The target is the chromosome partitioning protein ParA from Roseibacillus persicicus, possibly just one domain of it. The binding site lies mostly along its helices, where nonpolar side chains are interspersed with charged ones.

Target sequence: MSSDNLQQEITQLRTDLQNLGEIDDATREELSLLEKRIEDLLDEGNEEETVPEKVISQIEETATNFAVQHPKAEGLLRRIAYALGRMGI

The starting design, an 89-residue minibinder: SREKIREVIQKLIEAAENGDEEEFAELFVQLIEALFEFIEEEEEHEDKKEIKKKAILFTLALQLIMPYARTGNPQLLQIGIRLIKNAIN

A model of the two together, with the target as the first chain:
């Protein structure tokens, strides 16, 4: 994936989010947070060889929130969190 | 591998169409695991810059699919799947 393709995907993603139909307030708030996360990822990503700490933190938060609702997933998500930390993702 | 990710995505779409929330949750965990296995395989053969871009797209896709599970808005699932498919091609 070239940097041109990443920027194109991010631009298309922002457009798709703006064009979503009716959504509840909780989903709207989550999408607002997603837009902020996109800004953070774009600001940090260009000069480092590793995935930014904010990307890893967001994945861990997502995995943790999911595991609270789905107990069977706890062991797998813990392995995923360790793998992310080791790979710099 | 790409083949594993595509297989899990197809099952995830079917679970969503069937309204099977427990199967969807289990497949979501499998998707996360498959994405990280893909990243580990790619890290042996790809520039870290390209791997970072794929990790960013995977992160955004996962953060779209989580709100889909709460809201049922199929555009969120479709957008998340598109990001993953573009990143692995």
């Amino acid at each position: 994936m070239s940097s041109d393709n990443l920027q194109q995907e991010i631009t298309q993603l922002r457009t798709d989010l703006q064009n979503l139909g009716e959504i509840d307030d909780a989903t709207r708030e989550e999408l607002s947070l997603l837009e902020k996360r996109i800004e953070d990822l774009l600001d940090e990503g260009n000069e480092e060889e590793t995935v930014p700490e904010k990307v890893i933190s967001q994945i861990e938060e997502t995995a943790t929130n999911f595991a609270v609702q789905h107990p069977k997933a706890e062991g797998l998500l813990r392995r995923i969190a360790y793998a992310l930390g080791r790979m710099g993702i | 591998s790409r083949e594993k990710i595509r297989e899990v995505i197809q099952k995830l779409i079917e679970a969503a169409e069937n309204g099977d929330e427990e199967e969807f949750a289990e497949l979501f965990v499998q998707l996360i695991e498959a994405l990280f296995e893909f990243i580990e395989e790619e890290e042996e053969h790809e520039d870290k810059k390209e791997i970072k871009k794929k990790a960013i797209l995977f992160t955004l896709a996962l953060q779209l699919i989580m709100p889909y599970a709460r809201t049922g808005n199929p555009q969120l699932l479709q957008i998340g799947i598109r990001l993953i498919k573009n990143a692995i091609n």

All structures here were computed, and each ranking reflects a predicted shift in binding, with nothing measured. Every candidate introduced binder mutations into the working design, the best so far, and was compared with it.

## Candidate 1

I79K ranked worse and was dropped. In binder helix 4, Ile79 had packed against target Asp16. Lysine might seem a natural partner for that acid, but the complex could not be modelled reliably, leaving the cause unclear.

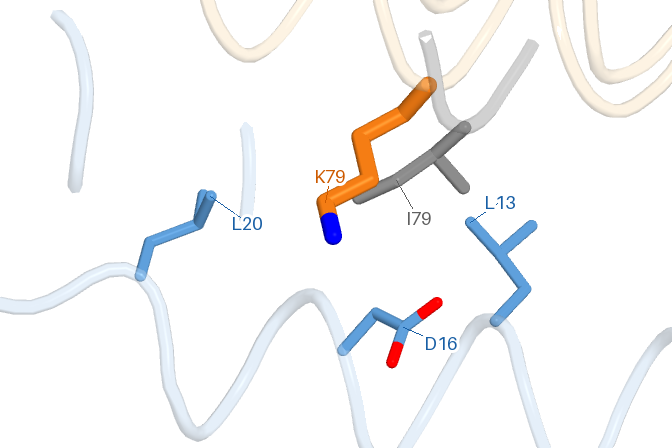
I79K is shown near target Leu13, Asp16 and Leu20, with the old side chain gray, the new one orange and target residues blue. Dashes in these pictures mark polar contacts in a single prediction; the description keeps to bonds found in a majority of the models.

## Candidate 2

E40V left the ranking about level and was not kept. Both glutamate and valine at this helix 2 position touched target Met87, suggesting that the charge contributed little.

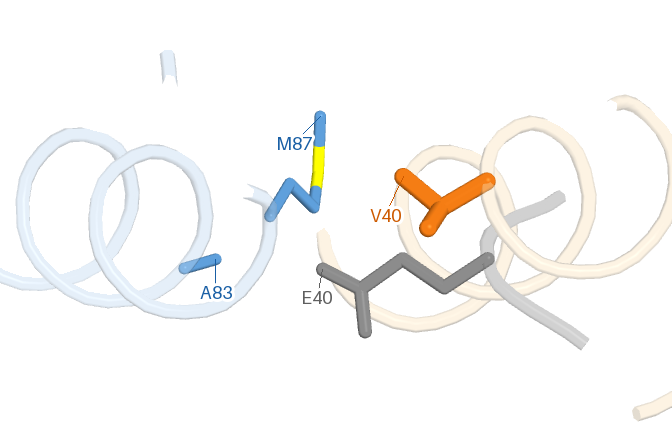
E40V is shown beside target Ala83 and Met87.

## Candidate 3

V29I with K53N ranked better and became the working design. In helix 2, the larger Ile29 retained target Leu76 and also reached Arg79. In helix 3, Asn53 preserved lysine's hydrogen bond to the target's Met1 backbone and its contact with Leu6, while trading packing on Ser2 and Ser3 for Met1. Either mutation could explain the gain.

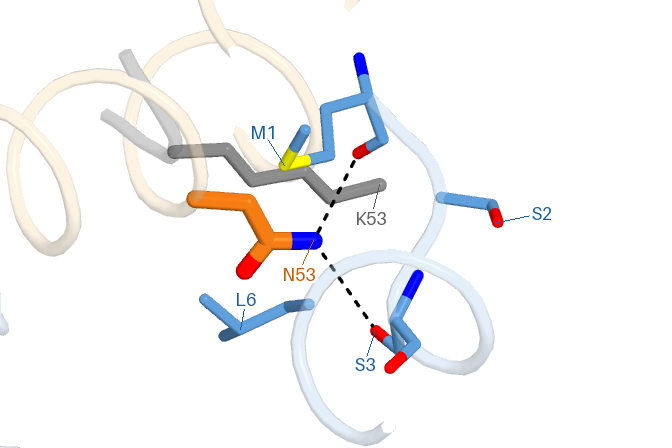
K53N is shown with target Met1, Ser2, Ser3 and Leu6.

## Candidate 4

Together, E50Y, R70N and N86Y ranked worse and were discarded. Tyr50 touched target Ser2 instead of Met1. Neutral Asn70 lost arginine's salt bridge to target Glu30, and Tyr86 still packed against target Glu9 but lacked asparagine's hydrogen bond. Those polar losses plausibly mattered.

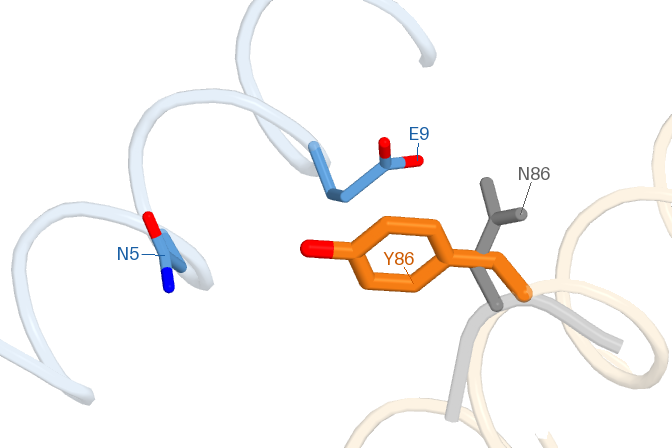
N86Y is shown near target Asn5 and Glu9.

## Candidate 5

F36V and M66Y made little difference to the ranking, so the working design stood. The smaller Val36 kept target Ala83 and Met87 but lost Ile59 and Leu84. Tyr66 held target Phe66 but lost Thr62. The contacts do not explain why this thinner packing was tolerated.

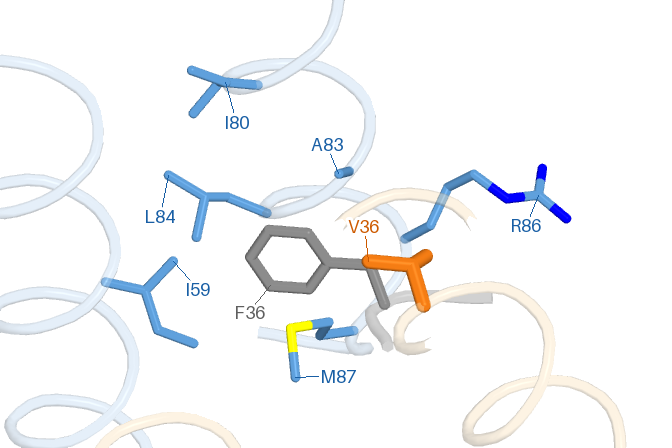
F36V is shown among target Ile59, Ile80, Ala83, Leu84, Arg86 and Met87.

## Candidate 6

The pair L57N and R82N ranked worse and was set aside. Binder Leu57 had packed against target Met1, Leu6 and Glu9, whereas asparagine offered only a hydrogen bond to Glu9. Asn82 gave up arginine's salt bridge to target Asp16. The new bond apparently could not offset these losses.

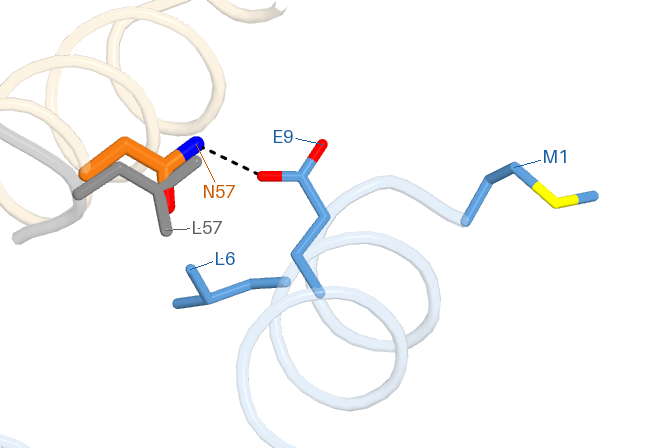
L57N is shown with target Met1, Leu6 and Glu9.

## Candidate 7

Combining N53F, R70K and A87S ranked far worse, and none was kept. Previously, binder Asn53 had hydrogen-bonded to target Met1, Arg70 had paired with target Glu30, and Ala87 had grazed target Met1. No dependable pose emerged. Phenylalanine's bulk and lack of a polar group are possible causes, but the mutations were not separated.

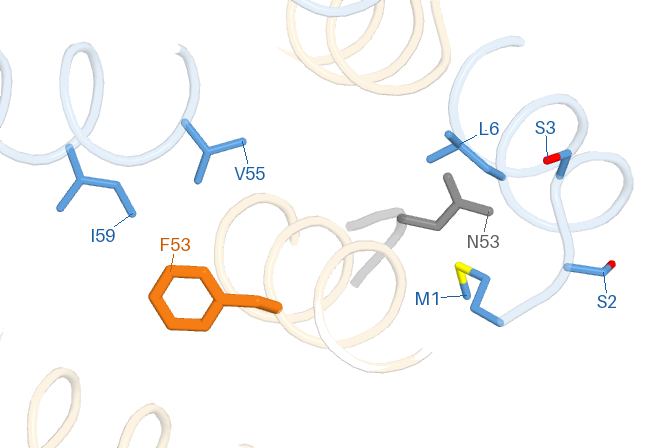
N53F, with the variant laid onto the earlier design's pose, is shown near target Met1, Ser2, Ser3, Leu6, Val55 and Ile59.

## Candidate 8

E33R, A55E and Q75L ranked far worse and were dropped. The binder's placement was too uncertain to read new contacts. Binder Glu33 had formed a salt bridge with target Arg79, so reversing its charge may have caused repulsion. Glu55 put a charge where alanine had brushed target Val55, and Leu75 replaced a glutamine resting on target Leu20.

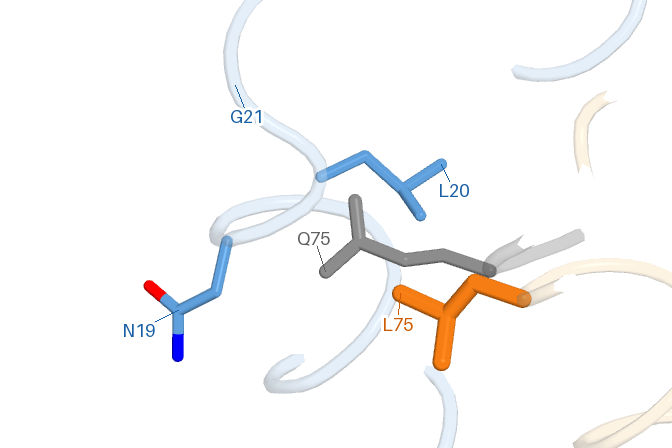
Q75L is shown near target Asn19, Leu20 and Gly21.

## Candidate 9

P67I alone ranked better and was carried forward. Both side chains packed against target Glu30, so the contacts do not explain the gain. Proline lacks the backbone hydrogen that helices use for bonding, and replacing it may have steadied binder helix 3.

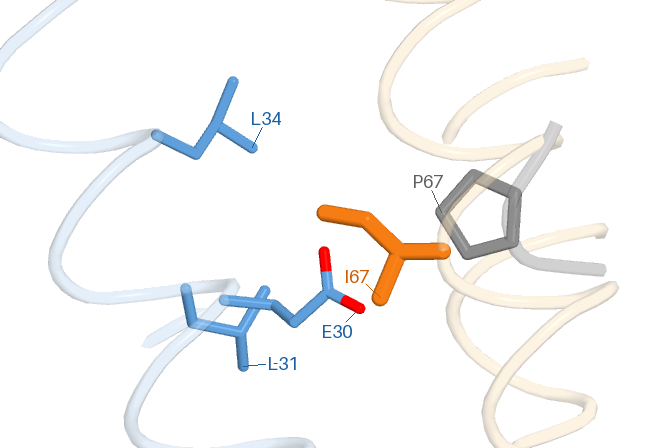
P67I is shown beside target Glu30, Leu31 and Leu34.

## Candidate 10

With Q10E, F36L and Q63L, the ranking scarcely moved and the working design stayed. Binder position 10 had no lasting target contact either way. Leu36 kept target Leu84 and exchanged Ala83 for Ile59. Leu63 kept target Leu34 and traded a hydrogen bond to Gln58 for packing against Arg37 and Thr62, perhaps an even exchange.

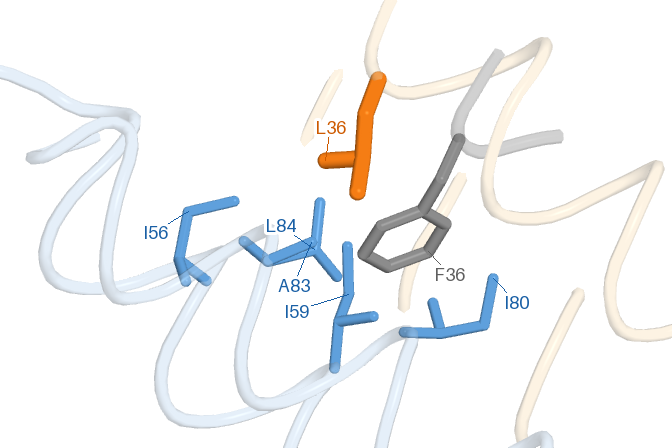
F36L is shown among target Ile56, Ile59, Ile80, Ala83 and Leu84.

## Candidate 11

E43A plus K49R ranked about the same and was not adopted. Ala43 lost glutamate's faint contact with target Met87, while Arg49 grazed target Ser3 much as lysine had. Such peripheral contacts probably offered little to gain or lose.

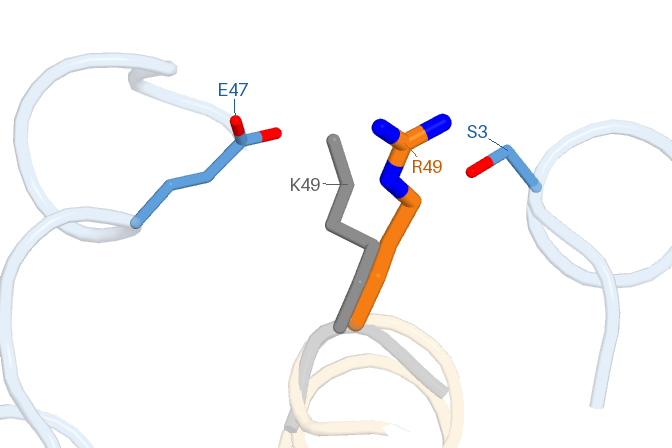
K49R is shown near target Ser3 and Glu47, with the old binder laid onto the new pose.

## Candidate 12

I32L, F36L and R70K ranked better, giving a new working design. Leu32 kept target Ile80 and added Leu76 and Leu77, while Leu36 moved from target Ala83 and Leu84 to Arg79 and Ile80. Lys70 maintained the salt bridge to target Glu30. Broader nonpolar packing by Leu32 is an appealing explanation, though it was never tested alone. F36L and R70K had both appeared in discarded candidates, a reminder that a group's result does not judge each member.

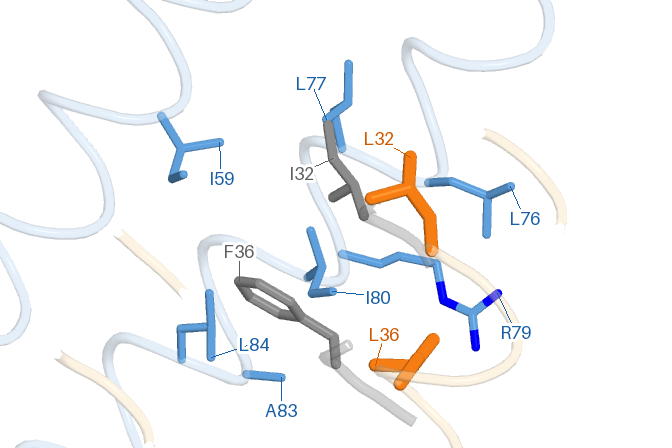
F36L and I32L are shown with target Ile59, Leu76, Leu77, Arg79, Ile80, Ala83 and Leu84.

## Candidate 13

F28H with L76Q ranked far worse and was discarded. His28 lost phenylalanine's packing against target Phe66. Binder Leu76, in helix 4, had nestled against target Leu20 and Leu31, which glutamine only skimmed. Both mutations made nonpolar contact points more polar, the likely source of the drop.

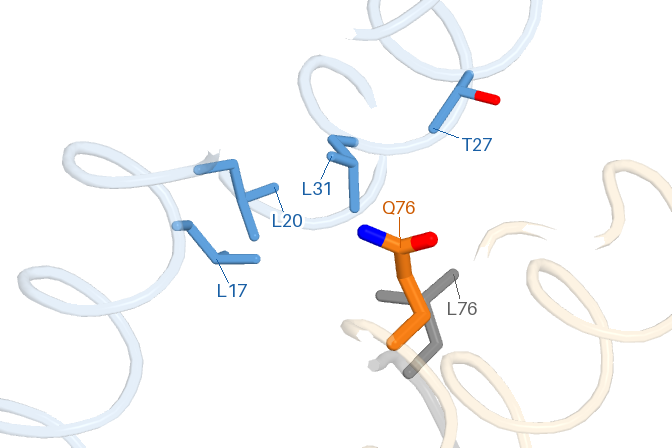
L76Q is shown near target Leu17, Leu20, Thr27 and Leu31.

## Candidate 14

The mutations I79V and A87Q ranked worse and were not retained. Val79 still touched target Asp16, and Gln87 brushed target Asn5 and Glu9 instead of Met1. However, the binder shifted, and its Leu32 lost target Leu76 and Leu77. That distant change may have mattered more than the local ones.

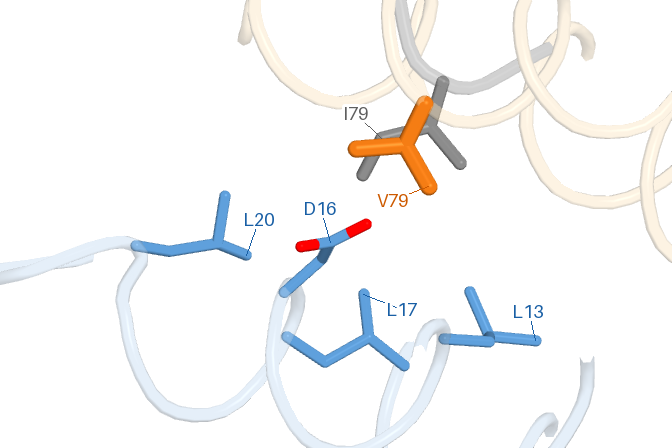
I79V is shown with target Leu13, Asp16, Leu17 and Leu20.

## Candidate 15

N53D and I67L together ranked worse, leaving the working design unchanged. Asp53 kept target Leu6 but lost the hydrogen bonds to Ser3 and the Met1 backbone, consistent with aspartate's side chain being unable to donate one. Leu67 stayed on target Glu30 and swapped Leu34 for Leu31, so its share is uncertain.

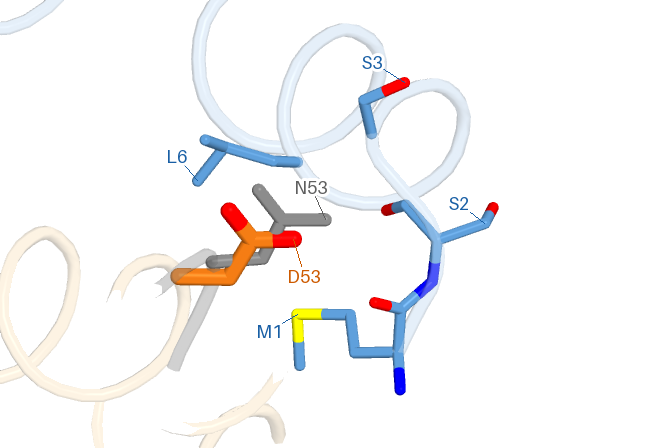
N53D is shown beside target Met1, Ser2, Ser3 and Leu6.

## Candidate 16

A55L with T71S ranked better, and both were carried forward. In helix 3, Ala55 had touched target Leu84 and Met87. Leucine packed against Ala83 and Leu84, while binder Lys48 and Lys52 picked up Met87. Ser71 retained threonine's contact with target Thr27. Leucine may have filled this nonpolar patch better, though neither mutation was isolated.

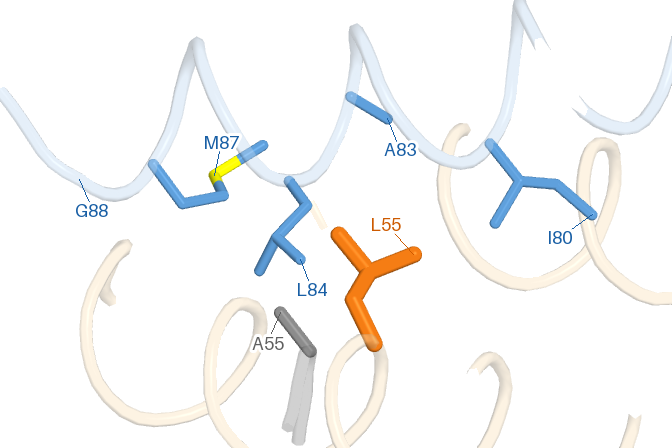
A55L is shown among target Ile80, Ala83, Leu84, Met87 and Gly88.

## Candidate 17

L76N and L83M ranked far worse and were dropped. Met83 touched target Leu13 as leucine had, but Asn76 made only glancing contact with target Leu20, Thr27 and Leu31. This echoed L76Q and strengthened the inference that binder position 76 needs a nonpolar side chain.

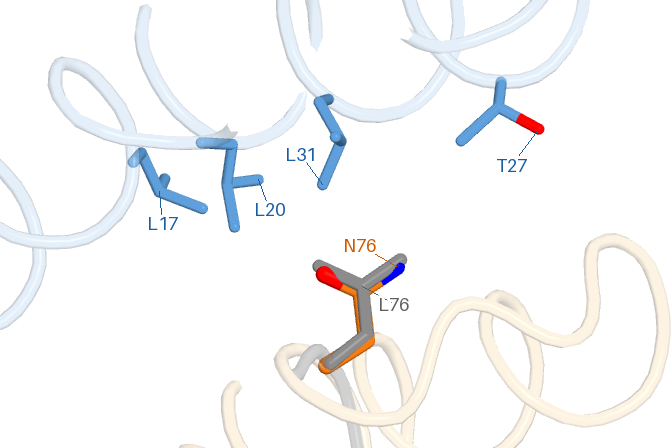
L76N is shown near target Leu17, Leu20, Thr27 and Leu31.

## Candidate 18

On its own, L36T ranked far worse and was not kept. Binder Leu36 had packed against target Leu76, Arg79 and Ile80, whereas threonine made no lasting contact. Similarly sized valine had been tolerated in an earlier background, so polarity may have mattered more than size.

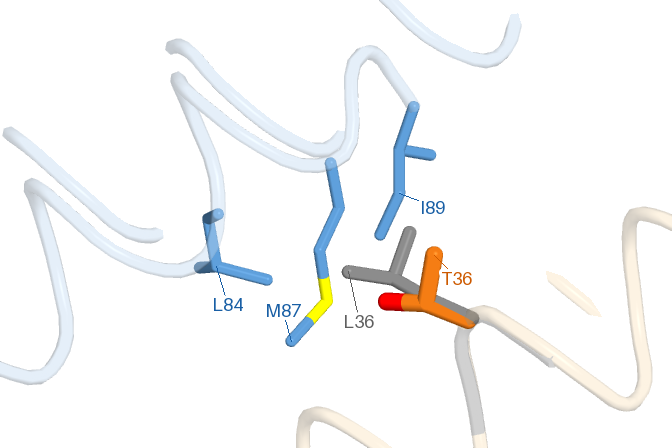
L36T is shown near target Leu84, Met87 and Ile89, with the old binder laid onto the new pose.

## What the target wants

Candidate 16 was the best overall, carrying V29I, I32L, F36L, K53N, A55L, P67I, R70K and T71S. It ranked far better than the start, with a confidently predicted interface.

Final sequence: SREKIREVIQKLIEAAENGDEEEFAELFIQLLEALLEFIEEEEEHEDKKEIKNKLILFTLALQLIMIYAKSGNPQLLQIGIRLIKNAIN

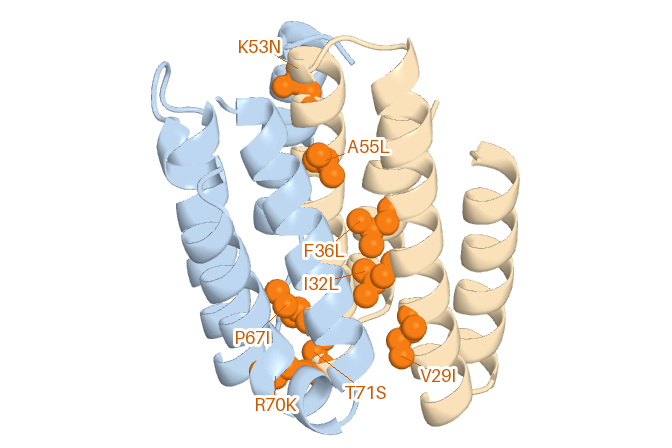
The final complex is shown with the target pale blue, the binder pale orange and side chains that differ from the start as orange spheres.

The predictions favor a nonpolar core spread across binder helices 2, 3 and 4. Binder Phe28 covered target Phe66, Leu32 and Leu36 met target Leu76 and Ile80, and Leu55 met target Ala83 and Leu84. Binder Leu57 rested on target Leu6, and binder Leu76 on target Leu20 and Leu31. Isoleucine was favored over proline at binder position 67, and remained the choice at 79.

Around that core, the predictions favor matched polar partners: binder Asn53 for the target's Met1 backbone and Ser3, Asn86 for target Glu9, positive side chains at 70 and 82 for target Glu30 and Asp16, and Glu33 for a nearby positive residue, ultimately target Lys72.

They argue against polar replacements at binder positions 36 and 76 and against lysine at 79. More tentatively, since these came in groups, they disfavor polar residues at 28 and 57, aspartate or phenylalanine at 53, glutamate at 55, and removing or reversing the paired charges.